The target was a protease inhibitor from Marfavirus, or possibly one domain of it, and the binder was a nanobody of 124 residues, numbered here sequentially along the chain.

Target sequence: MSVTGKTFKLTDEKFKEYLGRYSTIAEVFVECNPTNLPFKVLACDEGGNILAIEIPGGKVLRADEDELSEYWCIFLDTAYNRDMPGFHLVEADPVVAPSEEETGYYVLTVNKDSKAILGPLTSKDAYEFAERQALNAVPEVVVQVLKIEATASVEVKFK

Starting nanobody: QVQLQESGGGLVQAGGSLRLSCAASGRIDSDILMGWFRQAPGKEREFVAAILLGTGYTYDADSVKGRFAISRDNAKNTVYLQMNSLKPEDTAVYYCAALVESIYKPRVRNFQYWGQGTQVTVSS

The two are predicted to dock like this:
Amino acid sequence: MSVTGKTFKLTDEKFKEYLGRYSTIAEVFVECNPTNLPFKVLACDEGGNILAIEIPGGKVLRADEDELSEYWCIFLDTAYNRDMPGFHLVEADPVVAPSEEETGYYVLTVNKDSKAILGPLTSKDAYEFAERQALNAVPEVVVQVLKIEATASVEVKFK
Amino acid sequence: QVQLQESGGGLVQAGGSLRLSCAASGRIDSDILMGWFRQAPGKEREFVAAILLGTGYTYDADSVKGRFAISRDNAKNTVYLQMNSLKPEDTAVYYCAALVESIYKPRVRNFQYWGQGTQVTVSS
């Protein structure tokens, strides 16, 4: 049974491992998907091994191509079988791309000593900034994109 | 941290059969691609066949397709290469190899662990 067309994300544990960027596939994946957004499976082989995926925003990763030329597949079929060694993909709902014209997005960066907030931004700018921050961050830093829907505003009092 | 031990090589007449074995030991906590390469005198080491221990998915080189079959025994972490319809051009040292990151192509440079080799000689 093929998982083509289904949407998955890495488990949090596996994504943390990928953030170490110790393999070419981890490096490539993190560069185009630094917040572990759900991705869509575009192609499988007859054994159910995943050959191609699409990251939100349209980036496509294909085994045996470009930076992944030494990979025969991107994920083994065992990656999405909870009962197998090497399980690390969970099925997830597709991400609906935010409107690029809509503002009200903020990027929150947290480390152990401080918090910083940037915004309001468009969705595109917020996600781009968050991606750059995550690529340059040590693992202890948390970067989040926030959408403030109704009354979300930052009130700052200076004395 | 993976050790490989081969057995089963020898001398056989053309058209005959041999079965090679490779036992893996050490830390095996992920799906490992195990397989066989061979090196004939004066030639480079070439891929023969490989199998994923966890799933049983197999890969064969075109030159041996239909004649060689790779299999596994999960209880023993052992792979077997059944070699049938042997030809003099199959004469080589056969090496067992393992690749921990099993999504890599089974090229010589990608395999991390190697056995010492076992000689297979096919006489005409």

The site lay mostly in the target's loops: the stretch from S69 to I74, along with S23, D64, L76 and M84 to G86. Helices contributed I25, D77 and T78. All the structures here, and every gain or loss in binding, were computational estimates rather than measurements. The starting nanobody could not be placed on the target with confidence. Each step mutated the best design so far, which I call the parent.

The first step was E101→Q in CDR3, and predicted affinity fell relative to the parent. The mutation removed a negative charge while keeping the side chain about the same size. Neither version settled into a reliable pose, so there were no contacts to explain the drop.

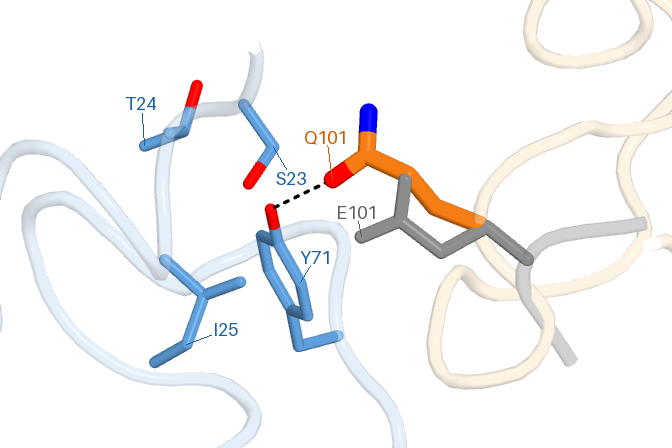
E101→Q near target S23, T24, I25 and Y71, with the old side chain in gray, the new one in orange and target residues in blue. Here and below, any dashes link polar atoms that lie close in one sampled model; the text goes by what most predictions agree on, which may be fewer bonds.

I103→N, also in CDR3, probably left the nanobody binding more tightly. A credible pose now emerged, with N103 lying against target Y71 and C73. Its main chain hydrogen-bonded to that of W72, and its side chain to the backbone of I74. An amide can satisfy exposed peptide groups as isoleucine cannot, which may be what fixed the loop in place. This design became the parent.

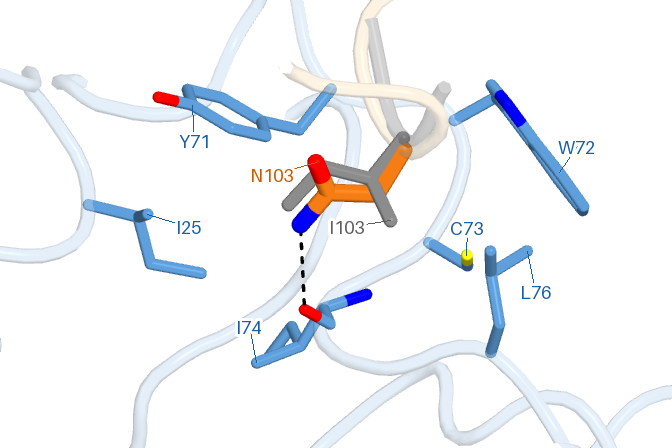
I103→N with target I25, Y71, W72, C73, I74 and L76.

For T55→W + Y104→L, the prediction was tighter binding. In CDR2, T55 had only grazed target T78 and M84, whereas the tryptophan rested on both and on D77. In CDR3, L104 kept the tyrosine's packing against target E70 and Y71 and added a hydrogen bond from its main chain to W72. Binder R109 also came to lie against E70, while binder E101 lost a hydrogen bond to target S23. Either mutation could have supplied the gain, and both were carried forward.

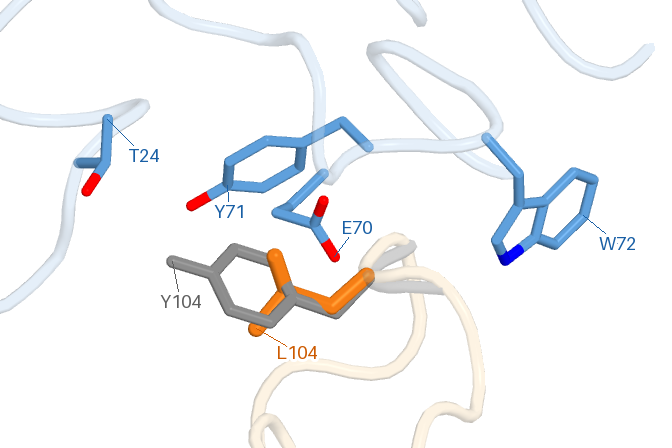
Y104→L with target T24, E70, Y71 and W72.

With E101→Y, the nanobody was expected to bind far worse. The glutamate had both packed against target Y71 and hydrogen-bonded to it, and with tyrosine there was no dependable pose. A bulky, rigid ring presumably could not reproduce what the flexible acidic side chain had done. E101 stayed.

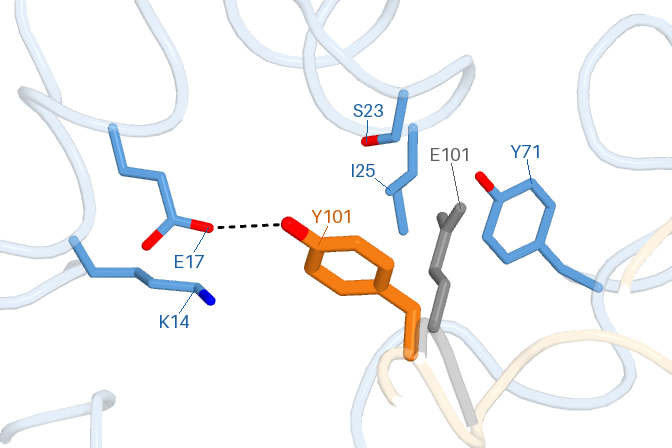
E101→Y with target K14, E17, S23, I25 and Y71.

Then came the L104→N variant, which was modelled as a weaker binder. Leucine had covered target E70 and Y71, with its main chain bonded to W72, but the asparagine design could not be docked convincingly. The two side chains are similar in size, so I suspect the nonpolar surface that leucine offered Y71 was what mattered. The parent was kept.

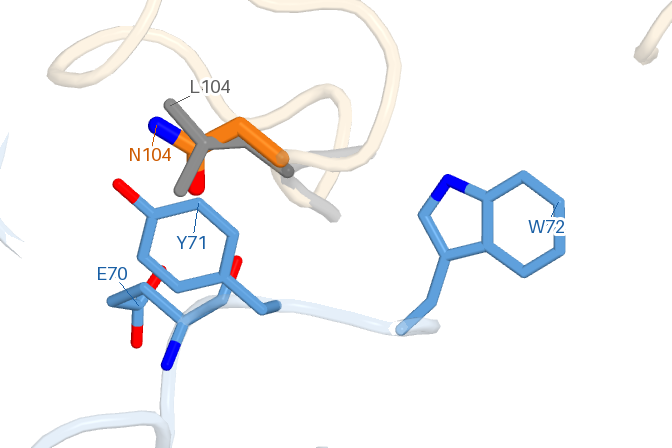
L104→N with target E70, Y71 and W72.

After S102→T + N103→W, predicted affinity was greatly diminished. Both parent residues had hydrogen-bonded to target W72 through their main chains, and N103 had also engaged Y71, C73 and I74. No trustworthy pose remained. A branched threonine and a large indole may have crowded a segment that needed to lie close to the target, though their effects could not be separated. Neither was retained.

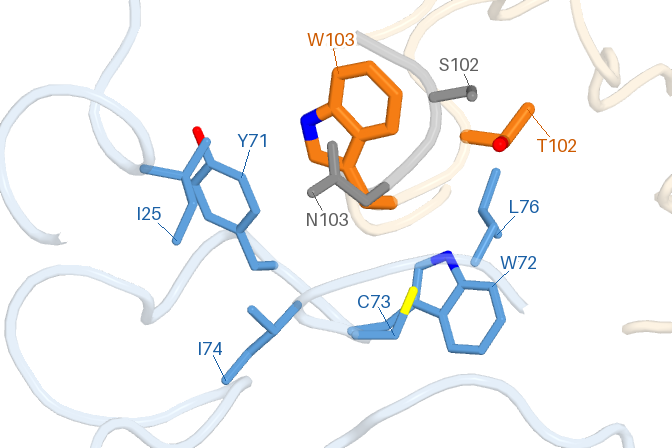
S102→T + N103→W with target I25, Y71, W72, C73, I74 and L76.

N110→G most likely left the nanobody binding much less tightly. This CDR3 asparagine had hydrogen-bonded to target E70, and without it the model no longer found a convincing placement. Glycine both removes the side chain and frees the backbone, so the cost may have come from the lost contact, a floppier loop, or both. The mutation was dropped.

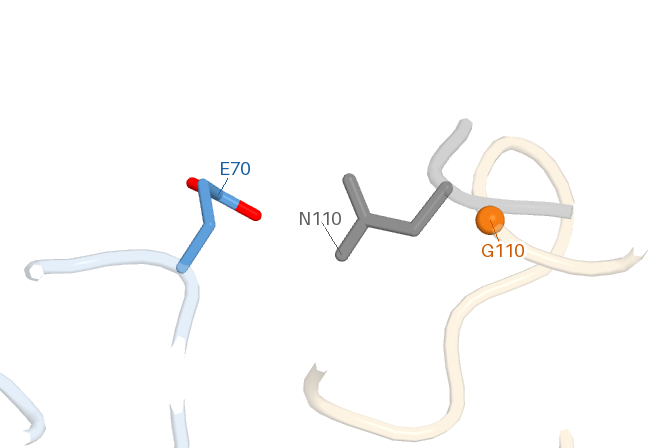
N110→G with target E70.

As for L104→P, the computed binding was far looser. The pose became uncertain, leaving no sign of leucine's packing on target E70 and Y71 or its main-chain bond to W72. Proline restricts the backbone and has no amide hydrogen, which plausibly made it a poor fit in a segment held by main-chain hydrogen bonds. Leucine remained.

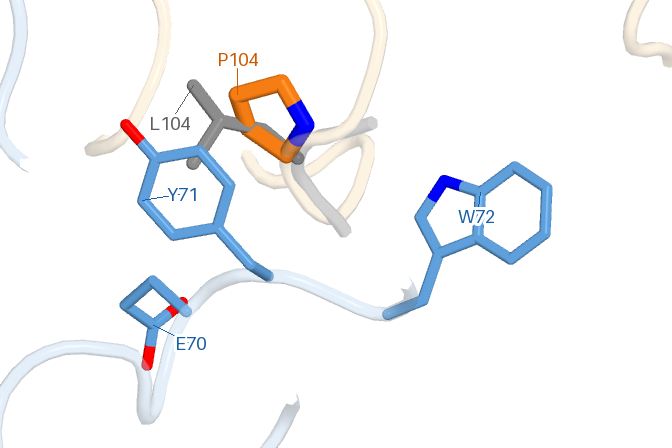
L104→P with target E70, Y71 and W72.

When W55→S was made, the nanobody was predicted to bind better. The tryptophan had lain across target D77, T78 and M84, while serine merely brushed the latter two. Binder D31, in CDR1, gained a hydrogen bond to T78, and binder R109 stopped packing against E70. Removing the bulk may have let CDR1 settle more favorably. Evidently the indole's extra contact had not been needed, which hinted that Y104→L had driven the earlier paired gain. The serine design became the parent.

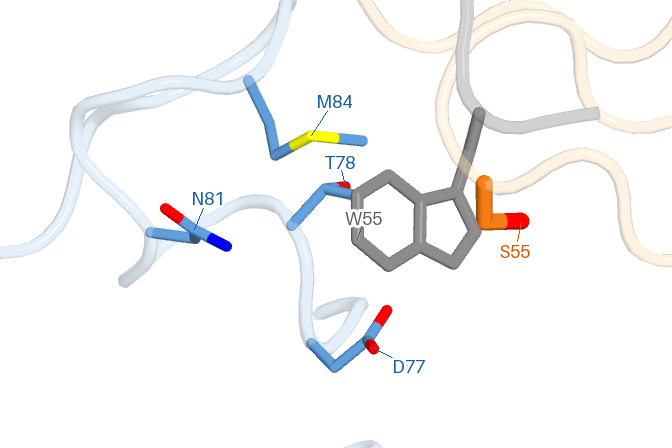
W55→S with target D77, T78, N81 and M84.

The G54→A + N110→H variant came out as a stronger binder in the calculation. G54, in CDR2, had only skimmed target M84, whereas alanine's methyl group gave it some nonpolar surface to set against P85. H110 packed on target E70, where the asparagine had made a hydrogen bond. In CDR1, D29 gained a main-chain hydrogen bond to the backbone of target G86, while D31 lost its bond to T78 but still lay against it. The credit could not be divided, and both mutations went into the new parent.

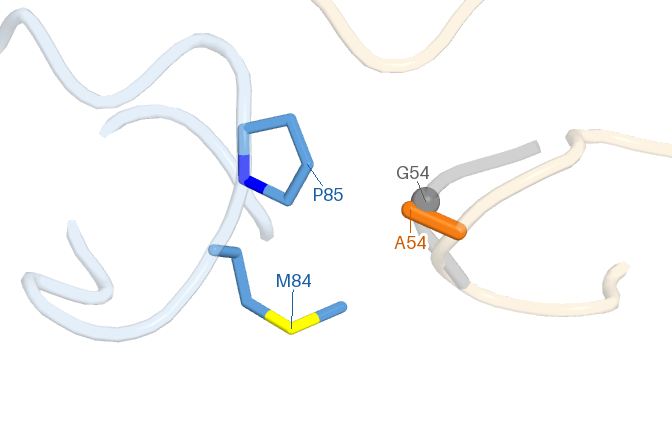
G54→A with target M84 and P85.

With N103→D, modelled affinity declined. Aspartate preserved the packing on target Y71 and C73 and the main-chain pairing with W72, but the bond to the I74 backbone disappeared, and binder E101 no longer packed against Y71. Since the two side chains have nearly the same shape, the likely explanation was that N103 donated a hydrogen bond, which a charged carboxylate cannot do. Asparagine was kept.

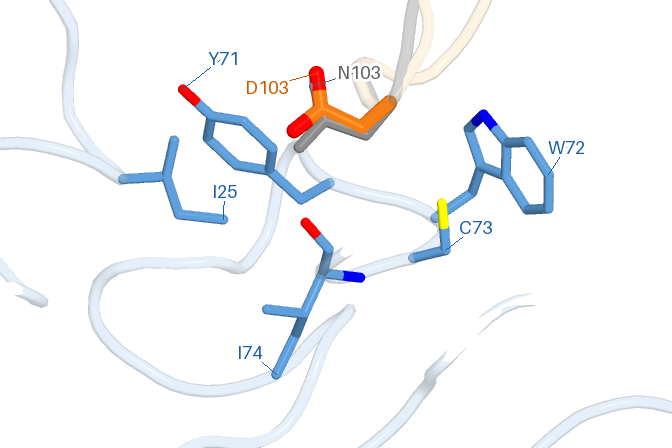
N103→D with target I25, Y71, W72, C73 and I74.

V100→E + E101→N probably weakened the nanobody's hold on the target. Position 100 made no lasting contact as either valine or glutamate. At 101, the shorter asparagine gave up both the hydrogen bond and the packing with target Y71. Moving the acid one position along thus failed to replace that contact, although an indirect effect of V100→E on the loop could not be excluded. The parent stood.

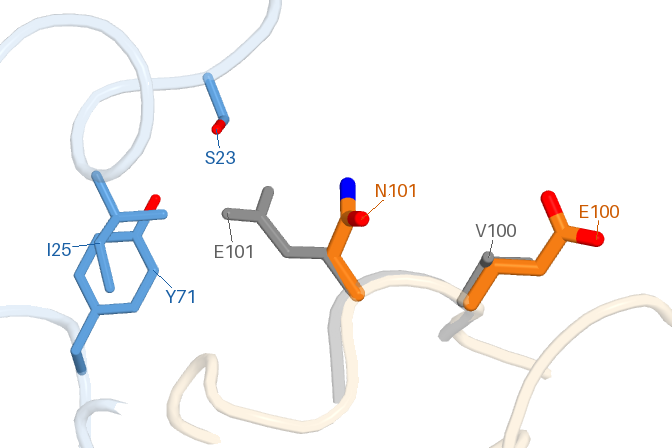
V100→E + E101→N with target S23, I25 and Y71.

In the case of E101→V + N103→E, the model pointed to much looser binding. V101 touched target L76 instead of Y71. E103 kept the main-chain pairing with W72 and spread over Y71, C73, I74, F75 and L76, exchanging the bond to the I74 backbone for one to that of L76. Binder K105 gained packing against target D64, but the contacts of D29 with G86, D31 with T78 and A54 with P85 all vanished. It looked as though CDR3 had gained surface by shifting the nanobody at the expense of the other two loops. The pair was discarded.

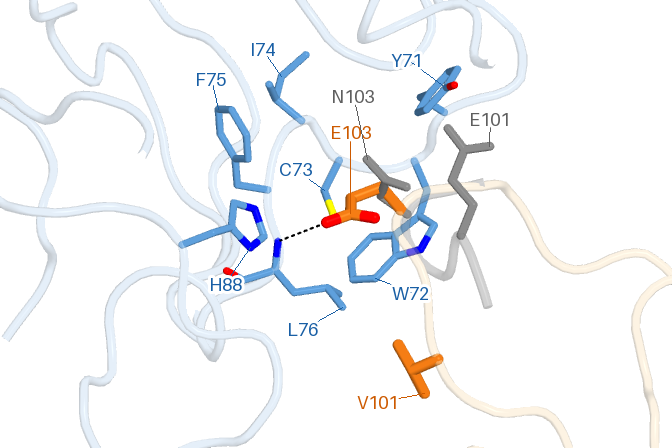
E101→V + N103→E with target Y71, W72, C73, I74, F75, L76 and H88.

Given D31→E + E101→R, the nanobody was expected to bind much worse. The longer acid at 31 moved from target T78 to L76, and R101 lay against S23 with no hydrogen bond to Y71. Binder D29 also lost its main-chain link to target G86. Contacts in both CDR1 and CDR3 had been disturbed, so I could not pin the loss on the charge reversal alone. Neither mutation was carried forward.

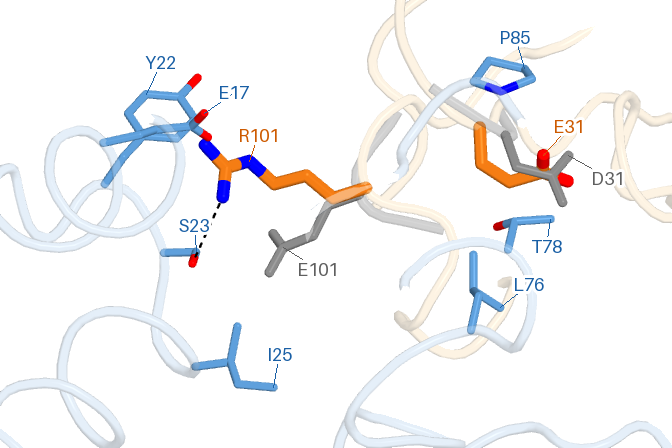
D31→E + E101→R with target E17, Y22, S23, I25, L76, T78 and P85.

The D31→L + S102→L variant was computed to be a far poorer binder. In the parent, D31 had rested on target T78 and the S102 main chain had bonded to W72, but with the leucines no pose could be trusted. Both mutations replaced a small polar residue with a larger, greasy one, and either might have upset the fit. The parent was unchanged.

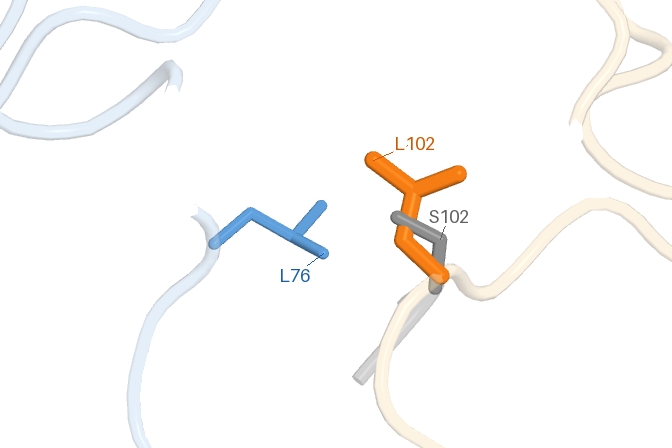
S102→L with target L76.

Following D31→R + R109→K, predicted affinity dropped sharply. R31 left target T78 for G86 and brought its positive charge close to target K14, which was probably repulsive. R109 had formed a salt bridge with target E70, yet lysine, despite having the same charge, hardly reached it. New packing of binder S30 on P85 and K105 on D64 came with the loss of the D29 bond to G86 and the A54 contact with P85. Either mutation could have done the damage, and both were rejected.

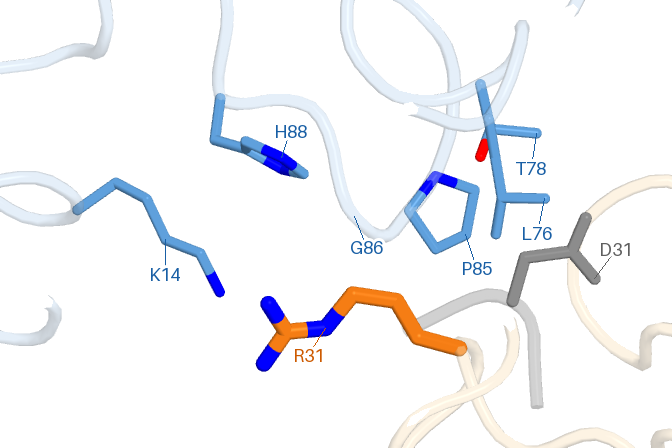
D31→R with target K14, L76, T78, P85, G86 and H88.

The best design overall was therefore the one produced by G54→A + N110→H, which also carried T55→S, I103→N and Y104→L. It was predicted to bind far better than the starting nanobody, with moderate confidence in the modelled interface.

Final nanobody: QVQLQESGGGLVQAGGSLRLSCAASGRIDSDILMGWFRQAPGKEREFVAAILLASGYTYDADSVKGRFAISRDNAKNTVYLQMNSLKPEDTAVYYCAALVESNLKPRVRHFQYWGQGTQVTVSS

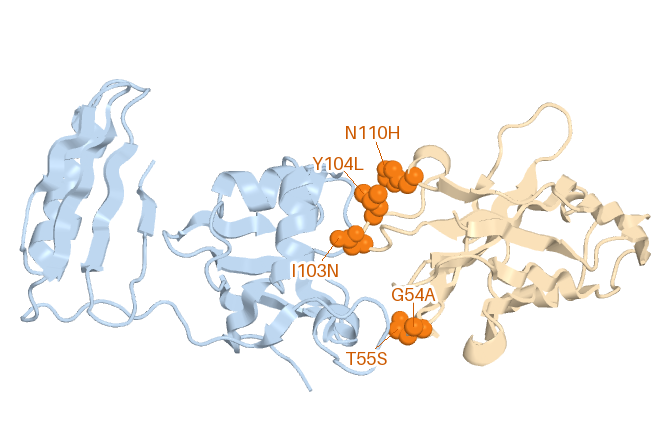
The whole final complex, with the target in pale blue, the binder in pale orange and side chains that differ from the start as orange spheres.

The predictions favored a CDR3 laid closely along target E70 to I74, with binder S102, N103 and K105 making hydrogen bonds through their main chains. Among the residues tried, they preferred glutamate at 101 to engage Y71, a small serine at 102, asparagine at 103 to bond with the I74 backbone, and nonpolar leucine at 104. The target's acidic patch was met by basic side chains: K105 formed a salt bridge with D64, R107 and R109 did so with E70, and H110 packed alongside. K105 and R107 were never varied, so their importance was inferred from contacts alone.

The other loops covered the neighboring surface, with binder D29 bonded to the G86 backbone, D31 on T78, L52 on L76 and A54 on P85, and serine preferred over tryptophan at 55. The single mutations argued against glutamine or tyrosine at 101, aspartate at 103, asparagine or proline at 104, and glycine at 110. Less directly, the paired ones argued against bulk at 102 and 103, a positive charge at 31 near target K14, and lysine at 109. Extra contact at one position was not enough by itself, and the predictions favored keeping all three loops seated together.